# Side-chain swaps in a minibinder for F420-dependent NADP reductase

The target is the F420-dependent NADP reductase of *Methanocaldococcus jannaschii*. The site combines helices and loops, with polar and charged side chains beside a hydrophobic patch.

Target sequence: MKIAILGGTGDQGFGLALRLAKNNKIIIGSRKKEKAEEAAKKAKEILKQRGIEADIIGLENKDAAKEGDVVILSLPYEYTLSTIKQLKEELKGKIVVSIGVPLATAIGDKPTRLLFPPDGSVAEMVQNVLKESKVVSAFQNVCHAVLEDLDNPVDCDILVCGNDEEAKKVVIDLANQIDGVRAIDCGNLEKSRIIEAITPLLIGLNIKYKSKGTGIRITNLEI

Starting binder, 67 residues: GPLSAEVEEFARRQREAFRRNAPKIERKFQRAGREEGDEGAEEDFQELKRVFEVYYQRRIEDFARSN

Computed backbone of the complex, before any changes:
Amino acid sequence: MKIAILGGTGDQGFGLALRLAKNNKIIIGSRKKEKAEEAAKKAKEILKQRGIEADIIGLENKDAAKEGDVVILSLPYEYTLSTIKQLKEELKGKIVVSIGVPLATAIGDKPTRLLFPPDGSVAEMVQNVLKESKVVSAFQNVCHAVLEDLDNPVDCDILVCGNDEEAKKVVIDLANQIDGVRAIDCGNLEKSRIIEAITPLLIGLNIKYKSKGTGIRITNLEI
Amino acid sequence: GPLSAEVEEFARRQREAFRRNAPKIERKFQRAGREEGDEGAEEDFQELKRVFEVYYQRRIEDFARSN
Repeated sequence: MKIAILGGTGDQGFGLALRLAKNNKIIIGSRKKEKAEEAAKKAKEILKQRGIEADIIGLENKDAAKEGDVVILSLPYEYTLSTIKQLKEELKGKIVVSIGVPLATAIGDKPTRLLFPPDGSVAEMVQNVLKESKVVSAFQNVCHAVLEDLDNPVDCDILVCGNDEEAKKVVIDLANQIDGVRAIDCGNLEKSRIIEAITPLLIGLNIKYKSKGTGIRITNLEI
Repeated sequence: GPLSAEVEEFARRQREAFRRNAPKIERKFQRAGREEGDEGAEEDFQELKRVFEVYYQRRIEDFARSN
């Protein structure tokens, strides 16, 4: 499957590229093609050192969105609105994965606090703009440091929500490709309001307990 | 009734933080528009500005309810 990661030069998107590249072609997107190509070269080199020959390329965001079968939005929250408006045509009919969190860092405040987006969540804002796309929310509760640590499995559940059942199944399957992960269908897209809030909770725990990789597990759940 | 002195001081600090940070955020998006060719920077700024104002108002209200 071709997975485009818009803004994939950032920590979270790059970590996802590394973890998903074993089983998929990865298209790292950036505002500048040269930065995307540099990130793609770096990702391939890291994986090659671990015996993995990955198919990873870098493109400008618009071309990456056009090429991908699934498009992951790895953009800072505050830059997302205009970008998805500009890419409506490239994203039409596609599965779009929202990983954004409305952290107060966007306005210079603490990463342990949330902003209050009018749509309820970043994922809902994305769906409201991209009416012809199938928006799925995922990956907010796994940190980049854990994703980038390729020597270890990812010890967390990944919580997935969305309004299109087939699109959710695709994203659940992608998440389950990550070693150690269990992906969980958490219901409709409105649940993103809860799931996005897990990120600042985990950041706060990382700070308080000097950890780099807190995550969650839903106990007593058989799926 | 009138707000407590603690609530009034908290509100003052929030308004001051808003006033201090708003120009920094604006310059960030102006730079993106001019220097990096981000045609959507102004629209993103206006959305964030609205969210920014709501955030500080909600913090004041939450503090008032807790005190």

Every structure and outcome here is computed: prediction, rather than experiment, decides how each variant fares.

On the target, R31, E78, Y79, S82 and K85 form the more polar part of the site, while A106, I107, L115 and F116 offer nonpolar surface near D109 and R113. The binder meets them with two helices joined by a loop. Each variant is made from the best design so far and compared with it, and its swaps carry forward only if it improves on that design.

## L48H and Y55W

With L48H and Y55W in its second helix, the variant is predicted to bind far worse. Binder L48 originally rests against target E78, A106 and I107, while binder Y55 lies along the target's 104–115 stretch and hydrogen-bonds to D109. The variant cannot be placed reliably, so its contacts are unknown, and neither swap can be blamed alone.

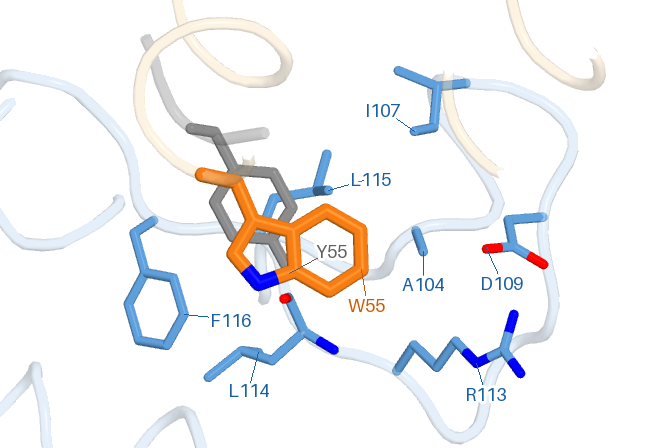
Y55W near target I107, D109 and L115, with the old binder laid onto the new pose, the old side chain gray, the new one orange and target residues blue. These views use one predicted model apiece and draw its polar contacts as dashes; the description keeps to bonds found in a majority of the models.

## V51Q and S66R

Swapping in V51Q and S66R leaves predicted binding about the same. In the second helix, glutamine 51 trades valine's contact with target L115 for contacts with Y77 and P118, including a hydrogen bond to Y77, perhaps an even exchange. Binder position 66 has no lasting contact either way.

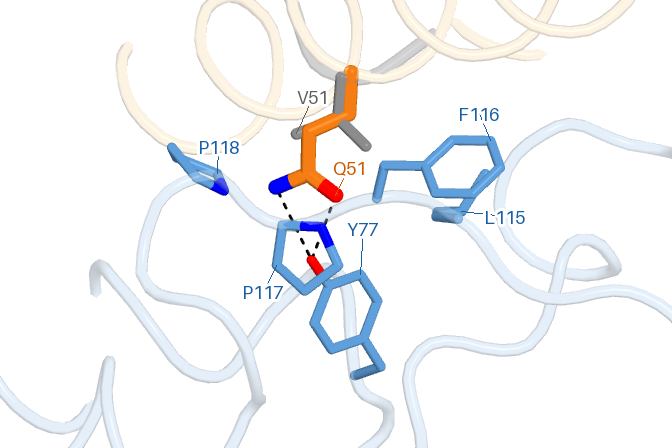
V51Q beside target Y77, L115 and P118.

## D38Q

The loop swap D38Q gives neither a better nor a poorer predicted binder. Aspartate's salt bridge to target R31 is gone, but glutamine lies against target Y79 and hydrogen-bonds to S82 and T83. These neutral contacts appear to compensate for the lost charge pair.

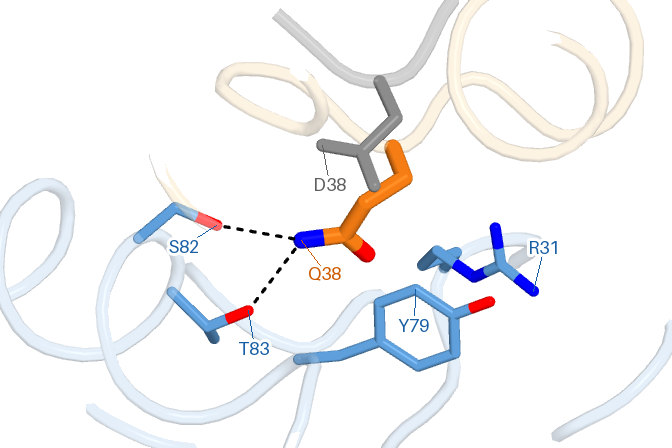
D38Q among target R31, Y79, S82 and T83.

## E36Q and F52L

Together, E36Q and F52L make little difference to predicted binding. In the first helix, position 36 keeps its backbone hydrogen bond to target R31, and glutamine adds another. In the second, leucine touches target I107 as phenylalanine does, suggesting that this contact needs no aromatic ring.

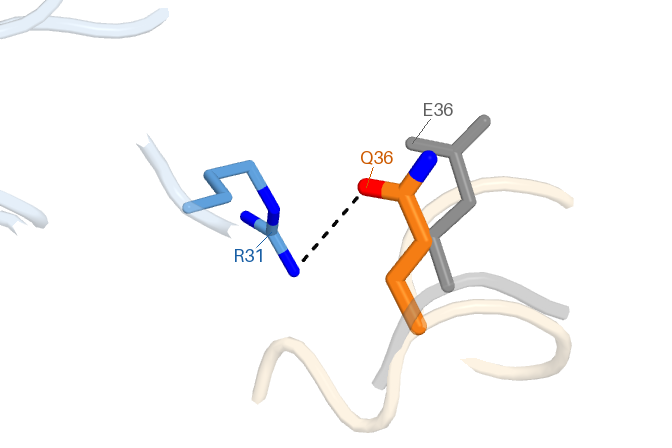
E36Q next to target R31.

## Y55D

Y55D alone makes a poorer predicted binder. Tyrosine spans target A104, I107, D109, R113, L114 and L115, whereas aspartate only touches L115 and forms a salt bridge with R113. The new charge pair probably cannot repay the loss of broad packing and of the hydrogen bond to target D109.

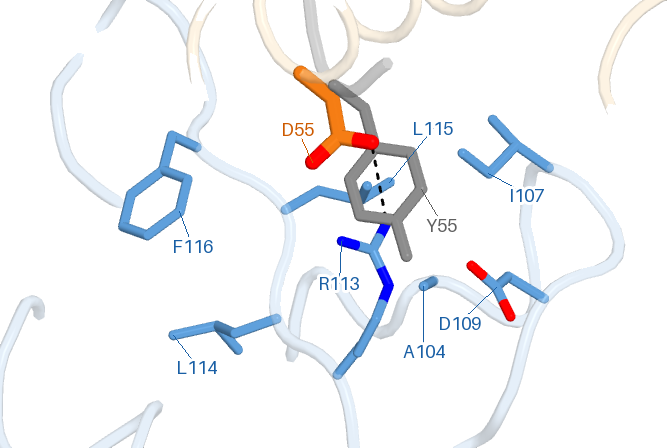
Y55D with target A104, I107, D109, R113 and L115.

## I25M

The variant carrying I25M, in the first helix, is predicted to bind worse. Isoleucine sits against target I107, but the longer methionine meets target E78 instead. Binder K28 and F29 both lose their contacts with that glutamate, so methionine may be displacing its neighbours as well as giving up a hydrophobic partner.

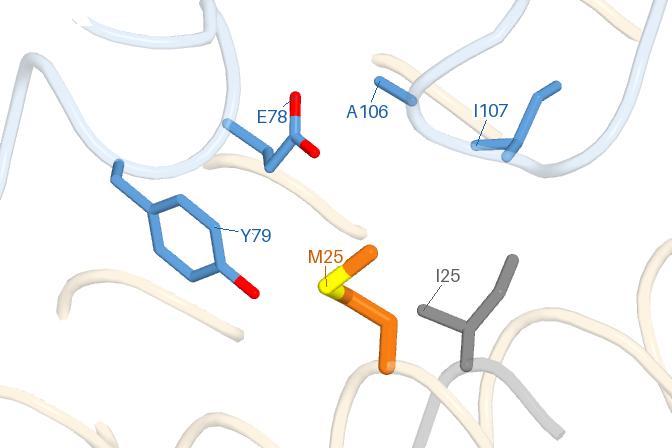
I25M near target E78, Y79 and I107.

## D38Y

D38Y yields a better predicted binder and is carried forward. In place of aspartate's salt bridge to target R31, tyrosine lies against R31 and Y79 and hydrogen-bonds to S82 and the Y79 backbone. Glutamine also forms hydrogen bonds from this loop position without a gain, so the advantage plausibly comes from the ring's broad face.

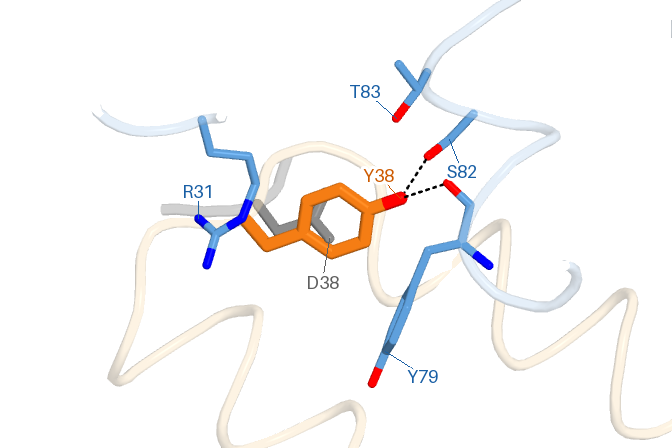
D38Y among target R31, Y79 and S82.

## K28R and E47A

With K28R and E47A, the design is predicted to bind slightly better, and both swaps stay. In the first helix, lysine pairs with target E78 and touches Y79; the longer arginine reaches the backbone of target A106 with a hydrogen bond. In the second, alanine keeps only a trace of glutamate's contact with target L81. Either swap could supply the small gain.

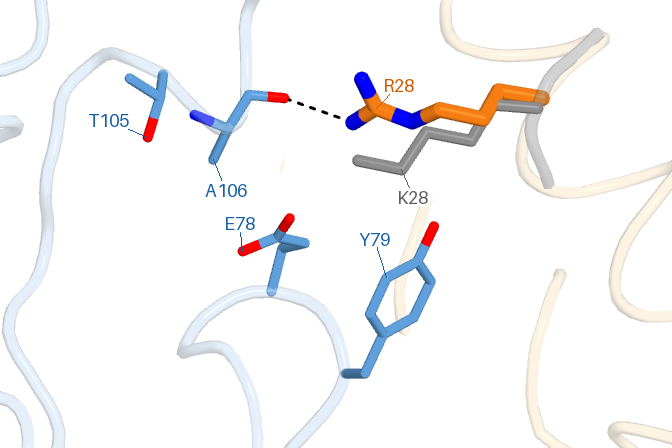
K28R beside target E78, Y79 and A106.

## F29L and Y38N

Combining F29L with Y38N produces a poorer predicted binder. Leucine 29, in the first helix, retains phenylalanine's partners, target E78 and Y79. Asparagine 38 hydrogen-bonds to target S82 and Q86 but lacks tyrosine's packing against R31 and Y79. Reduced aromatic surface is a likely cause, though the two swaps cannot be separated.

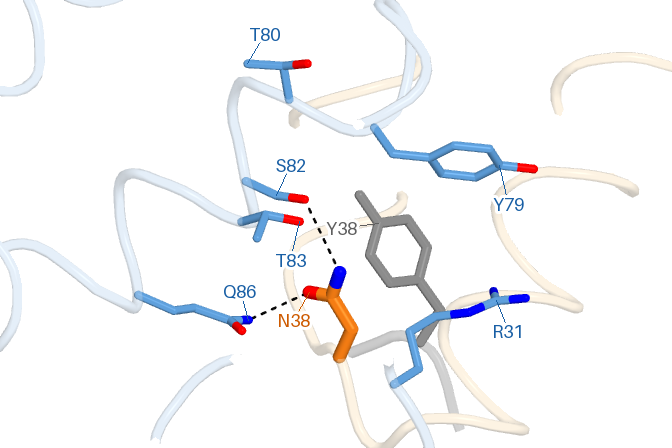
Y38N with target R31, Y79, S82 and Q86.

## A22M and I25V

The first-helix pair A22M and I25V gives a slightly better predicted binder, which becomes the best design so far. Valine preserves isoleucine's contact with target I107, while position 22 has no consistent contact before or after. Binder Y55 picks up target L114 and binder Y56 meets target I107, which may reflect a snugger fit.

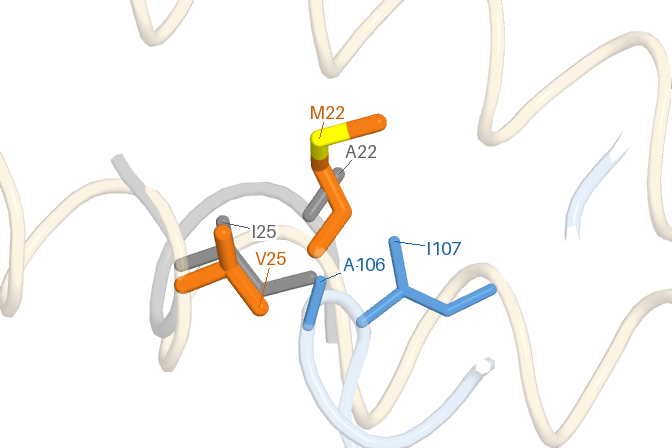
I25V and A22M near target A106 and I107.

## D44H

Predicted binding is far worse with D44H. From the second helix, aspartate touches target Y79 and hydrogen-bonds to both the side chain and the backbone of S82. Histidine instead bonds to the backbone of target E78 and leans on E78 and L81. A compact carboxylate seems to suit target S82 in a way the bulkier ring cannot copy.

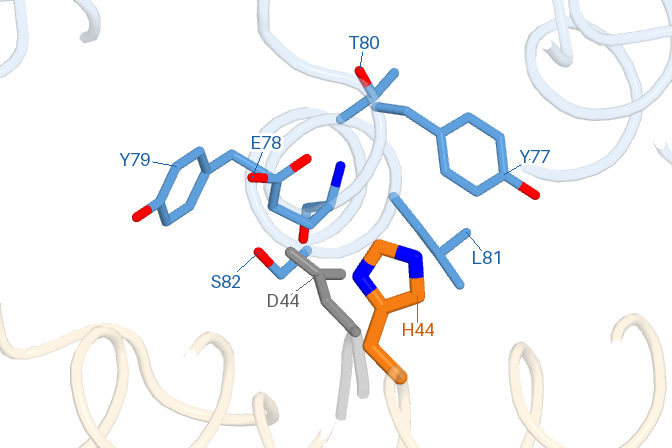
D44H among target E78, Y79, L81 and S82.

## E39S and L48R

The variant with E39S and L48R is a far poorer predicted binder. In the loop, serine gives up only a glancing contact with target Q86. Arginine 48 leaves leucine's place against target E78, A106 and I107 to pair with D119 and touch M125, and the whole binder shifts. A charge is probably ill suited to leucine's largely nonpolar seat, although L48R is not tested alone.

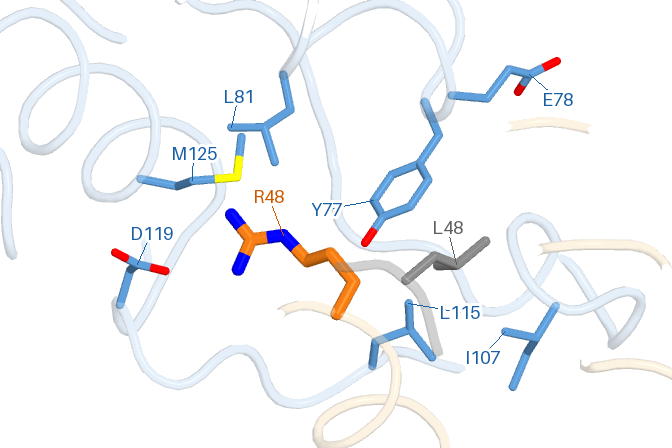
L48R with target E78, I107, D119 and M125.

## F18E

F18E, in the first helix, makes a slightly better predicted binder and is kept. Neither phenylalanine nor glutamate maintains contact with the target, so the contacts do not explain the gain.

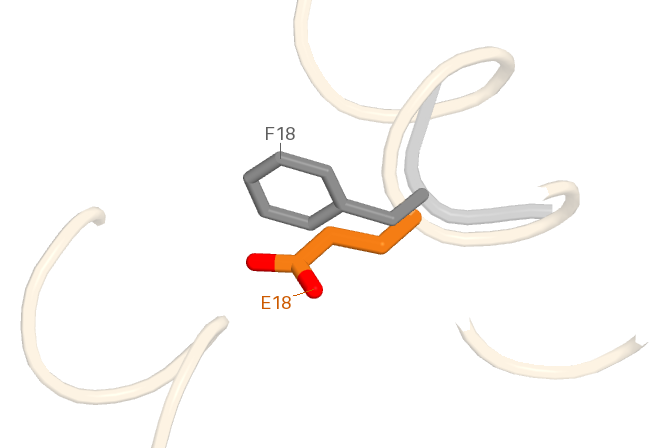
F18E, with no target residue close enough to be drawn.

## V51Y and V54F

When V51Y and V54F enlarge two second-helix side chains, the design is predicted to bind far worse. Tyrosine 51 keeps target L115 and adds Y77, P117 and P118, while position 54 moves from target F116 to P118. Two rings may crowd this target loop, but the contacts alone do not account for so large a loss.

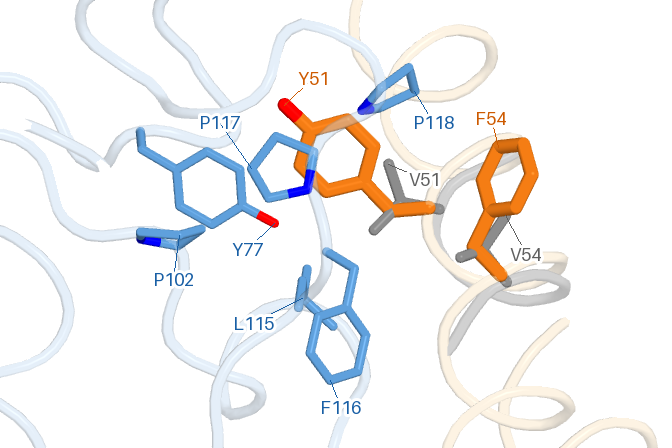
V51Y and V54F near target Y77, L115, F116 and P118.

## F52A

The F52A variant is predicted to bind better and becomes the best design so far. Alanine still touches target I107, and binder M22 now reaches it too. Removing the ring may let both helices settle around that residue; leucine, tried earlier alongside E36Q, would free less room.

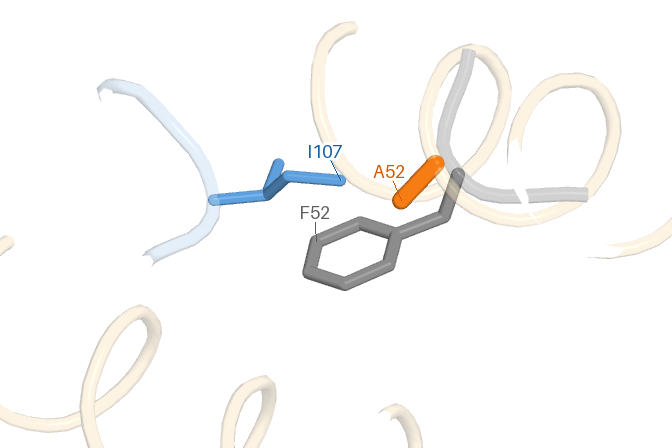
F52A beside target I107.

## Q57A and S66Q

Predicted binding is essentially unchanged by Q57A and S66Q, and neither is kept. These second-helix positions form no persistent target contact before or after, and the contacts gained by binder E36 and E39 bring no evident benefit.

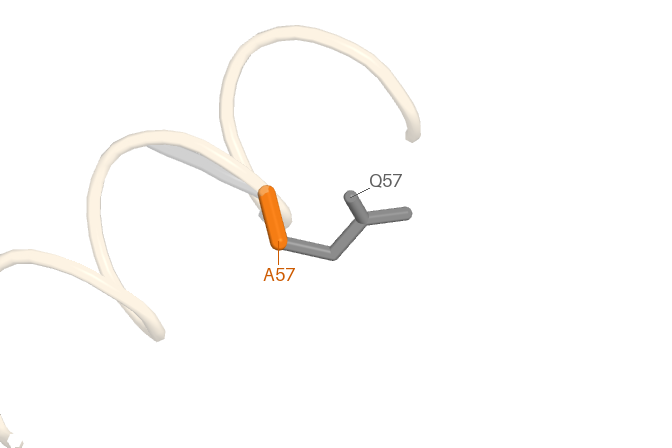
Q57A, with no target residue near enough to appear.

## The resulting design

The best design overall carries F18E, A22M, I25V, K28R, D38Y, E47A and F52A. It is a far better predicted binder than the start, and its interface is modelled with confidence.

Final sequence: GPLSAEVEEFARRQREAERRNMPKVERRFQRAGREEGYEGAEEDFQALKRVAEVYYQRRIEDFARSN

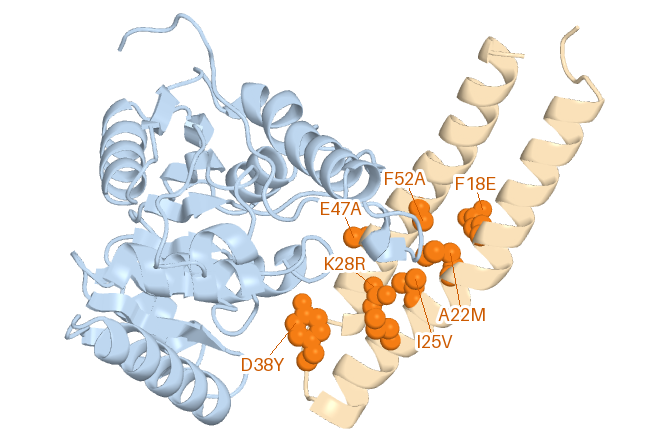
The whole final complex, with the target pale blue, the binder pale orange and side chains that differ from the start as orange spheres.

## What this target wants from a binder

On the polar side, the predictions favor hydrogen bonds supported by packing. Tyrosine at binder position 38 covers target R31 and Y79, and aspartate at binder position 44 holds target S82 by side chain and backbone. In the final design, binder R28 links target E78, Y79 and A106, though its slight benefit is seen only together with E47A.

Around target I107 and L115, the predictions favor closely fitted, largely nonpolar side chains: on the binder, leucine at 48, valine or isoleucine at 25, a modestly sized residue at 51 and alanine at 52. Tyrosine at binder position 55 combines wide coverage of this patch with a hydrogen bond to target D109.

The predictions argue against methionine at binder position 25, histidine at 44 and aspartate at 55. Paired swaps also caution against histidine or arginine at 48, tryptophan at 55, removing the rings at both 29 and 38, and adding rings at both 51 and 54. At this site, a new salt bridge or a larger side chain is not expected to help if it costs an existing close fit.